# Substitutions in an antibody Fv against a Chloropicon LYR protein

The target was the Complex 1 LYR protein domain-containing protein from Chloropicon.

Target sequence: MASSTQVGHLFRQYMRAAQKFPDVNVREFLKRRGREEFRKHANETDGTKLKKIITEGEKSIAMIERTSLVYGIYAPKHPSVLMK

Starting Fv, with heavy (HC) and light (LC) chains each numbered sequentially: VH: QVQLVQSGGEVKKPGASVKVSCKASGYNSDTHQISWVRQAPGQGLEWMGWIFQPLGITNYEQKFQGRVTMTTDTSTGTAYMELRSLTSDDTAVYYCARHDFYYYGGPAPNVMGVWGQGTTVTVSS VL: DIQLTQSPDSLAVSLGERATINCKSSQSLFDSQDNKNYLAWYQQKPGQPPKLLIYWASRRASGVPDRFSGSGSGTDFTLTISSLQAEDVAVYYCQQRLSSAYTFGGGTKVDIK

Predicted structure:
Amino acid sequence: MASSTQVGHLFRQYMRAAQKFPDVNVREFLKRRGREEFRKHANETDGTKLKKIITEGEKSIAMIERTSLVYGIYAPKHPSVLMK
Amino acid sequence: QVQLVQSGGEVKKPGASVKVSCKASGYNSDTHQISWVRQAPGQGLEWMGWIFQPLGITNYEQKFQGRVTMTTDTSTGTAYMELRSLTSDDTAVYYCARHDFYYYGGPAPNVMGVWGQGTTVTVSS
Amino acid sequence: DIQLTQSPDSLAVSLGERATINCKSSQSLFDSQDNKNYLAWYQQKPGQPPKLLIYWASRRASGVPDRFSGSGSGTDFTLTISSLQAEDVAVYYCQQRLSSAYTFGGGTKVDIK
């Protein structure tokens, strides 16, 4: 059963995932969006809506974590303008 | 070398929309993040927003929120910026810029390293 | 939003002399997690798109001549051209990359005296 305690836990997980994103600009965007989305749903009590919020949040966390991993270990095969 | 080639200049009437394309060509066409920057005649640079394809997210500057839509077509390597409800204040050169990143175990620099040639949009009655 | 103020608006410098451009930020651009100042410098010549010169306040992009250097931290940053060349006539912009919304400075026009 979905609950407000689960939503709070989800928010903390999301923020930890976002904080690890390697690019500062995307990281700050994800944190801002996360705070906005979780505030929007802070008083939600409908069980069906709560379940949807949790499901979508878990998908978002997984996607951020996968992207951070790839982005963090990805090495471009060709020089960028940043390499000498 | 990666090059960004933008669609040609456009003349529009107030109230219309414009959609500018930006195609990445050459090697290393992995365009994970594209920004759009405009420059009104005689003015400085104004960042409009970016699209970050790996997460399917867009981030628009507040001034353009609600009027701009940024998309990508990964099959063709093309990014698009659509600006709606045009006014004469939207007359500018519109640039796309690929965020260039190099990562090796540290923070990403993620700077706008490759720029398109610009697309002039003129809004007049 | 983070505001950037460039000074001067324009300057004229003799060939071979030093040009100094300042950029002041309304908030610190230092990120303690990354240990970086998220300030970049761009050069724009007439009729051309901007070109990246400096990132992380002081790191030169590939192909940028050594006469270009960036310095500063926190809120105060400087772009220095140690020996101005004819091809350096351009408008120079600073850009902050720390917040979720990028901003550019107003630009500094550099001319040959």

All structures and binding outcomes were model predictions, and experiments might show otherwise.

## Mutant 1

Computed against the starting design, HC phenylalanine 101 to arginine was about flat for binding. In CDR-H3, both side chains lay against target Tyr71, suggesting that arginine's long side chain could stand in for the ring. The starting design remained the running best.

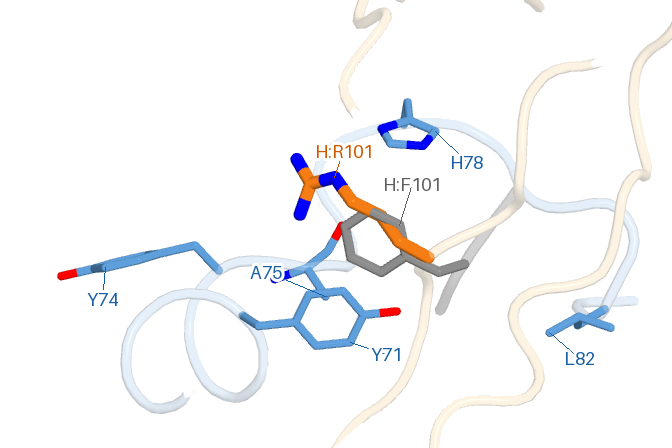
HC phenylalanine 101 (gray) to arginine (orange), with target Tyr71, Tyr74, Ala75, His78 and Leu82 in blue. Only one of the repeated predictions is pictured each time, with dashes for its possible hydrogen bonds; only those that persist from model to model count as bonds in the text.

## Mutant 2

LC leucine 98 to valine, together with LC serine 100 to aspartate, tightened the predicted hold on the target. In CDR-L3, LC Asp100 replaced serine's hydrogen bond to target Arg32 with a salt bridge and stayed against target Glu28 and Phe29, although a backbone hydrogen bond to target Asn25 was lost. LC Val98, like the leucine, only grazed the target.

The new charge pair was a plausible cause, but neither substitution was tested alone. Both were carried forward.

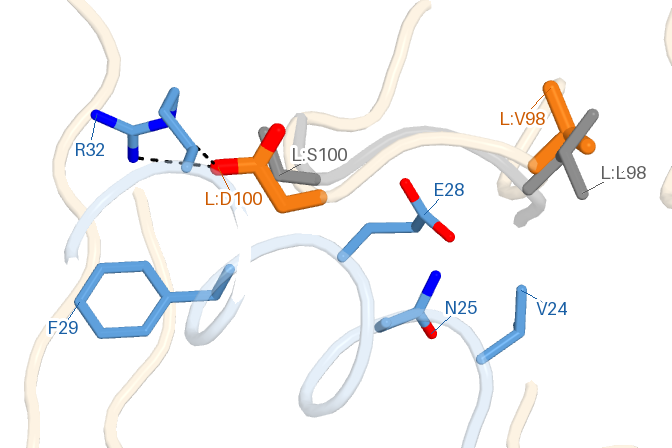
LC leucine 98 to valine and serine 100 to aspartate, with target Val24, Asn25, Glu28, Phe29 and Arg32.

## Mutant 3

HC alanine 108 to valine was judged better than the running best in predicted binding. This CDR-H3 alanine had made no consistent contact in the running best, whereas valine reached target Pro22 and Tyr71. Its two extra methyl groups probably added nonpolar packing against those rings. The substitution was kept.

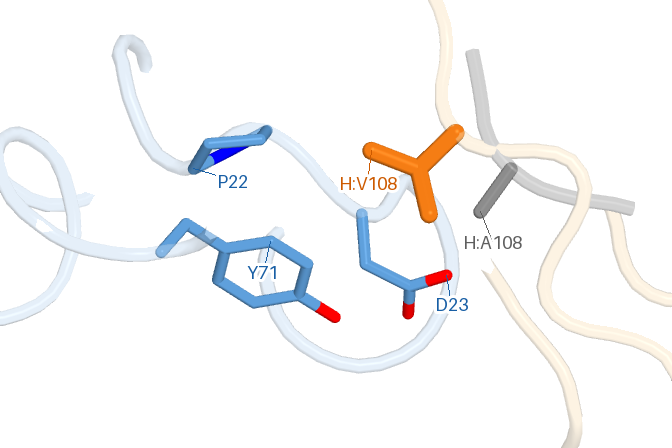
HC alanine 108 to valine, with target Pro22, Asp23 and Tyr71.

## Mutant 4

For LC tyrosine 38 to methionine, the prediction was greatly weakened binding relative to the running best. Both residues rested against target Val24 from CDR-L1, so that contact did not explain the drop. The rigid ring may have supported neighbouring loops better than flexible methionine, since HC contacts with target Tyr74 and His78 also disappeared. Tyrosine stayed.

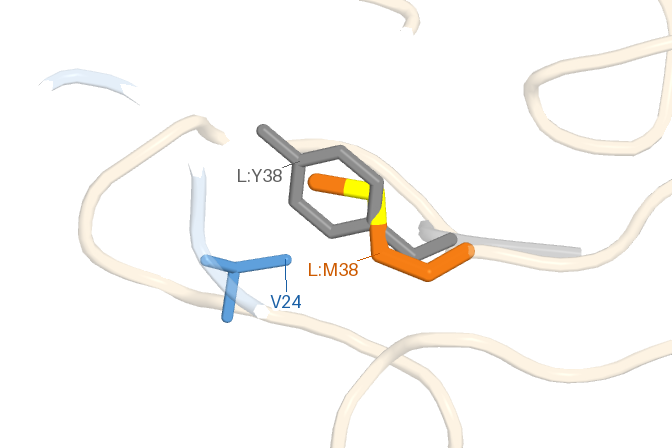
LC tyrosine 38 to methionine, with target Val24.

## Mutant 5

Predicted affinity following LC tyrosine 102 to leucine turned out essentially unchanged. The CDR-L3 tyrosine had packed against target Asn25, which leucine scarcely reached. Either that packing mattered little or new contacts offset its loss, including a backbone hydrogen bond from LC Arg97 to target Asn25. The substitution was not adopted.

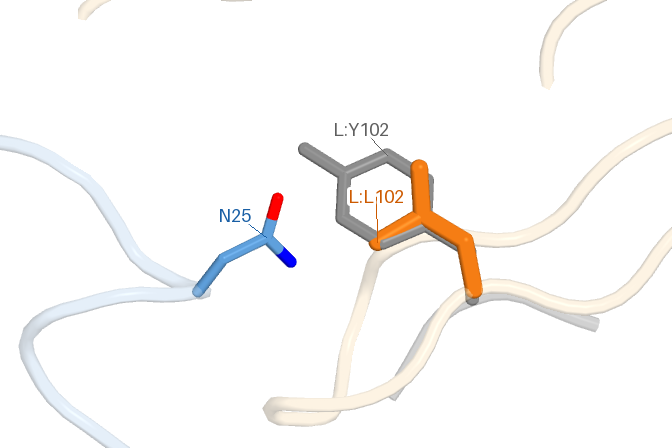
LC tyrosine 102 to leucine, with target Asn25.

## Mutant 6

The HC phenylalanine 101 to serine mutant, set against the running best, was a weaker predicted binder. By this stage the ring contacted target Tyr71, Tyr74, Ala75 and Pro76, while serine merely brushed target Tyr71 and Leu82. Given the earlier tolerance of arginine, the position appeared to need bulk more than aromaticity. Phenylalanine was retained.

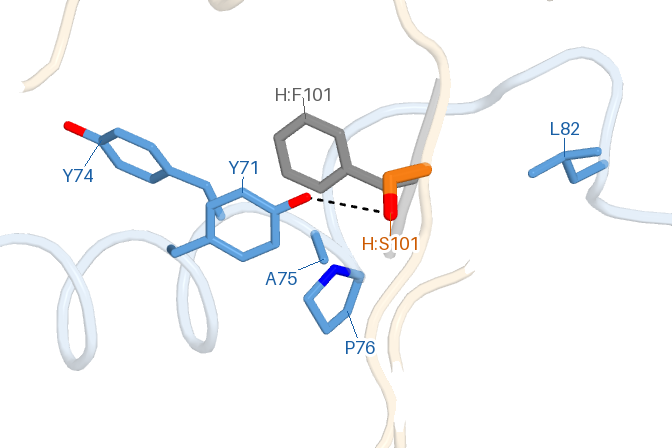
HC phenylalanine 101 to serine, with target Tyr71, Tyr74, Ala75, Pro76 and Leu82.

## Mutant 7

Computed against the running best, HC glutamine 33 to threonine was strongly negative for binding. Direct contacts offered little explanation: the CDR-H1 glutamine only skimmed target Val26, and threonine only skimmed target Asp23.

Threonine branches close to the backbone and may have rearranged the loop. Consistent with this, HC His32 moved from target Tyr74 to His78, and HC Asn28 lost its hydrogen bond to the backbone of target His78. Glutamine stayed.

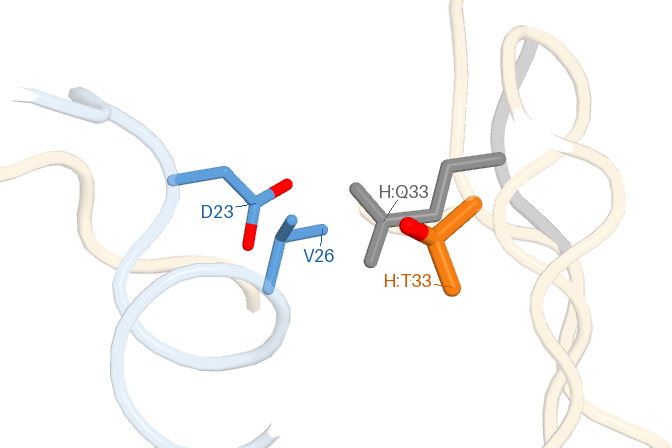
HC glutamine 33 to threonine, with target Asp23 and Val26.

## Mutant 8

Changing LC alanine 101 to phenylalanine made the modelled hold on the target tighter. Alanine had hardly reached target Asn25 from CDR-L3, whereas the new ring lay against target Arg32, already the salt-bridge partner of LC Asp100. Aromatic faces pair well with arginine, so added packing or a cation–π interaction may have supplied the gain. This mutant became the running best.

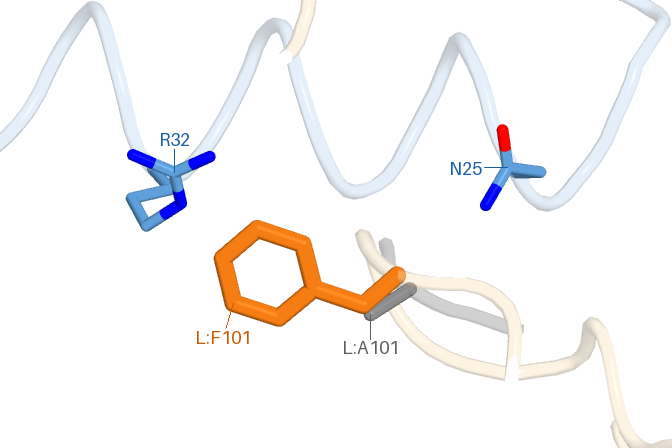
LC alanine 101 to phenylalanine, with target Asn25 and Arg32.

## Mutant 9

HC glutamine 33 to threonine, combined with LC aspartate 31 to asparagine, was judged far worse than the running best in predicted binding. In CDR-L1, LC Asp31 had formed a salt bridge with target Arg27 and packed against target Val24, but asparagine made only glancing contact with either. HC Thr33 again just brushed target Asp23, and the Fv shifted on the target.

Threonine had been damaging alone in an earlier background, so this pair could not reveal asparagine's share. Neither substitution was kept.

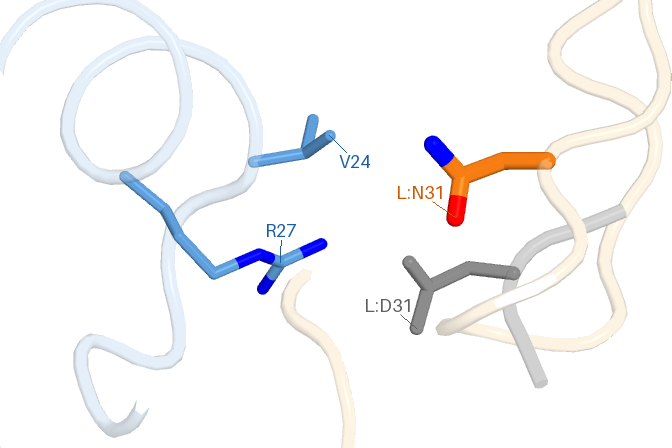
LC aspartate 31 to asparagine in the double mutant, with target Val24 and Arg27.

## Mutant 10

For LC aspartate 31 to asparagine alone, the prediction was weakened binding relative to the running best. The neutral amide removed a like-charge encounter with target Glu28, but again gave up the salt bridge to target Arg27 and the packing against target Val24. Those attractions apparently outweighed the repulsion. The loss was smaller than in the double mutant, suggesting that HC Thr33 had added harm there. Aspartate was retained.

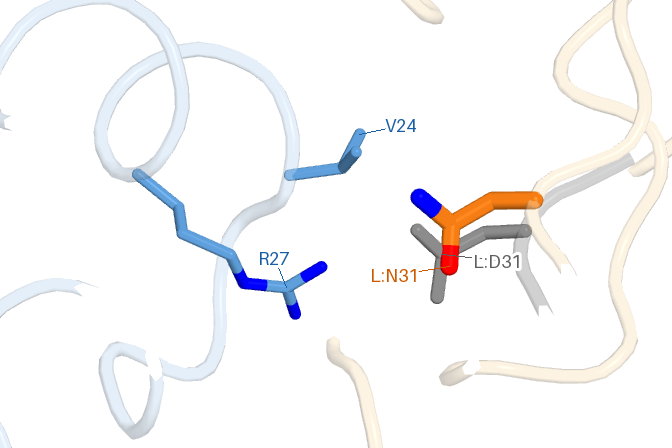
LC aspartate 31 to asparagine, with target Val24 and Arg27.

## Mutant 11

Computed affinity following LC serine 99 to threonine turned out about the same. Both CDR-L3 residues hydrogen-bonded to target Asn25 through their backbone, which probably made the extra methyl group unimportant. The running best stood.

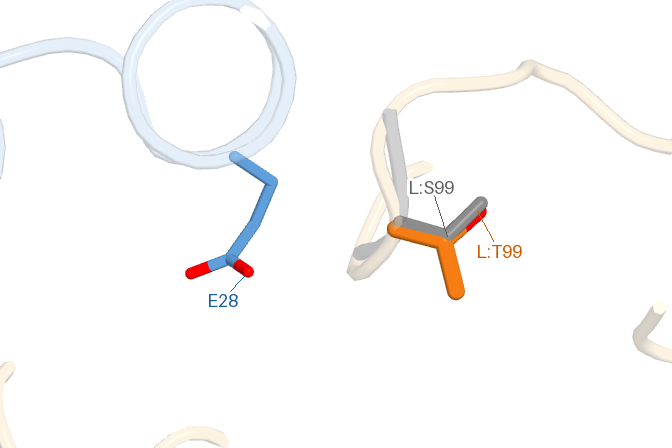
LC serine 99 to threonine, with target Glu28.

## Mutant 12

The mutant pairing HC aspartate 100 to leucine with LC serine 99 to threonine was a much weaker predicted binder than the running best. LC Thr99 kept its backbone bond to target Asn25 and had been neutral alone, which pointed to the CDR-H3 leucine.

HC Asp100 had sat against target Ser80, whereas leucine contacted target Val81. A small polar side chain may have suited this site or the loop's shape better than a hydrophobic one. Both substitutions were discarded.

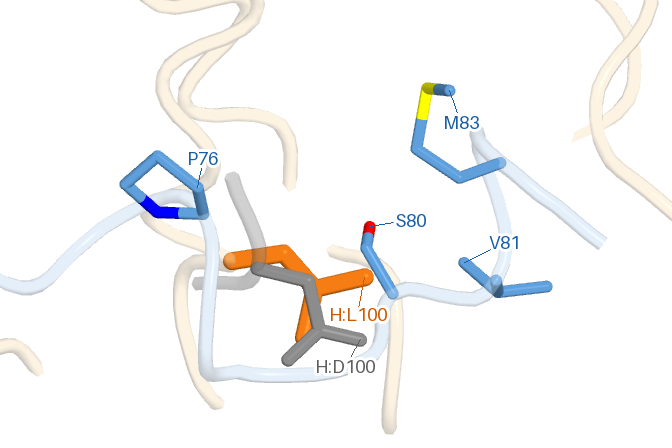
HC aspartate 100 to leucine, with target Pro76, Ser80, Val81 and Met83.

## Mutant 13

Computed against the running best, HC asparagine 28 to phenylalanine with HC asparagine 110 to lysine was strongly negative for binding. In CDR-H1, HC Phe28 traded a hydrogen bond to the backbone of target His78 for packing against target His78 and Pro79. In CDR-H3, HC Lys110 replaced a hydrogen bond to target Asp23 with a salt bridge and also touched target Asn25.

Meanwhile, HC Phe101 lost contact with target Tyr74 and Ala75. The larger side chains may have disturbed the surrounding fit, but their effects could not be separated. Neither was carried forward.

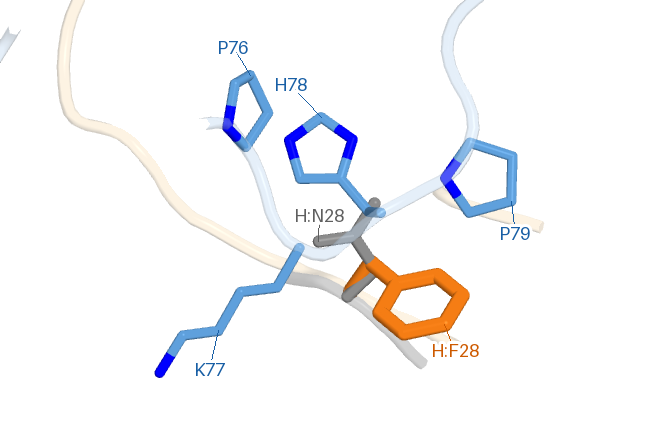
HC asparagine 28 to phenylalanine, with target Pro76, Lys77, His78 and Pro79.

## Mutant 14

Changing HC glutamine 53 to proline left the predicted hold far looser. Neither residue made lasting contact with the target, so the effect was presumably indirect. A second proline beside HC Pro54 may have distorted CDR-H2, and HC Pro54 did lose its contact with target Tyr74. Glutamine stayed.

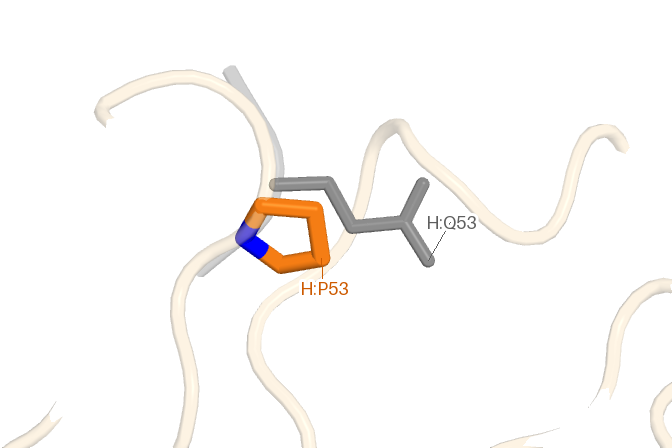
HC glutamine 53 to proline, with no target residue near enough to be drawn.

## Mutant 15

HC threonine 31 to leucine was judged roughly equivalent to the running best in predicted binding. Neither side chain steadily engaged the target from this CDR-H1 position, so the added hydrophobic surface probably found no partner. The substitution was not adopted.

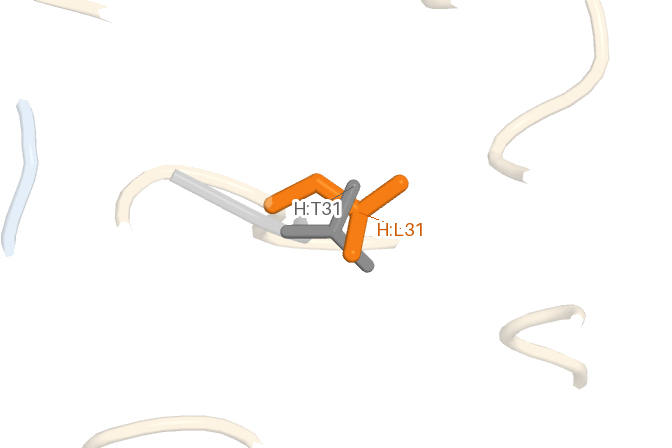
HC threonine 31 to leucine, with no target residue within drawing range.

## The final design

Mutant 8 was the overall best, with a confidently modelled interface and far better predicted binding than the start. It carried HC alanine 108 to valine, LC leucine 98 to valine, LC serine 100 to aspartate and LC alanine 101 to phenylalanine.

Final sequence: VH: QVQLVQSGGEVKKPGASVKVSCKASGYNSDTHQISWVRQAPGQGLEWMGWIFQPLGITNYEQKFQGRVTMTTDTSTGTAYMELRSLTSDDTAVYYCARHDFYYYGGPVPNVMGVWGQGTTVTVSS VL: DIQLTQSPDSLAVSLGERATINCKSSQSLFDSQDNKNYLAWYQQKPGQPPKLLIYWASRRASGVPDRFSGSGSGTDFTLTISSLQAEDVAVYYCQQRVSDFYTFGGGTKVDIK

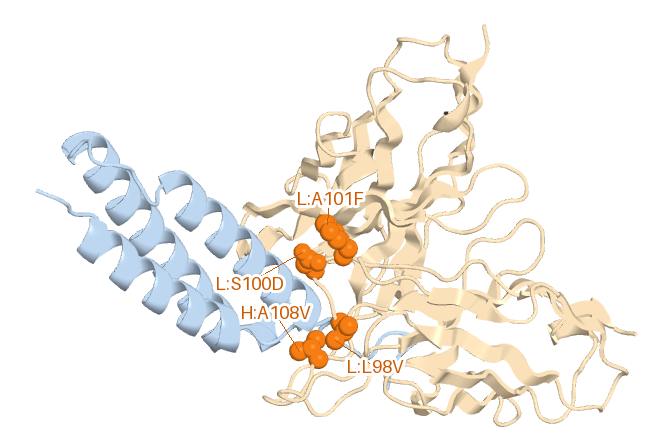
The final complex, with the target pale blue, the binder pale orange and the substituted side chains as orange spheres.

## What the target wanted from a binder

The predictions favored acidic partners for two target arginines: LC Asp31, accompanied by the untested LC Asp34, for Arg27, and probably LC Asp100 for Arg32. They also favored an aromatic ring at LC 101 against target Arg32, a compact hydrophobic side chain at HC 108 against target Pro22 and Tyr71, and a large one at HC 101 against target Tyr71. LC Tyr38 beside target Val24 and HC Asp100 beside target Ser80 were best preserved.

The predictions disfavored neutralizing LC 31, shrinking HC 101, making HC 100 hydrophobic and enlarging HC 28 and 110 together. Threonine at HC 33 and proline at HC 53 were also costly, so a lack of direct contact did not make a loop position safe to change.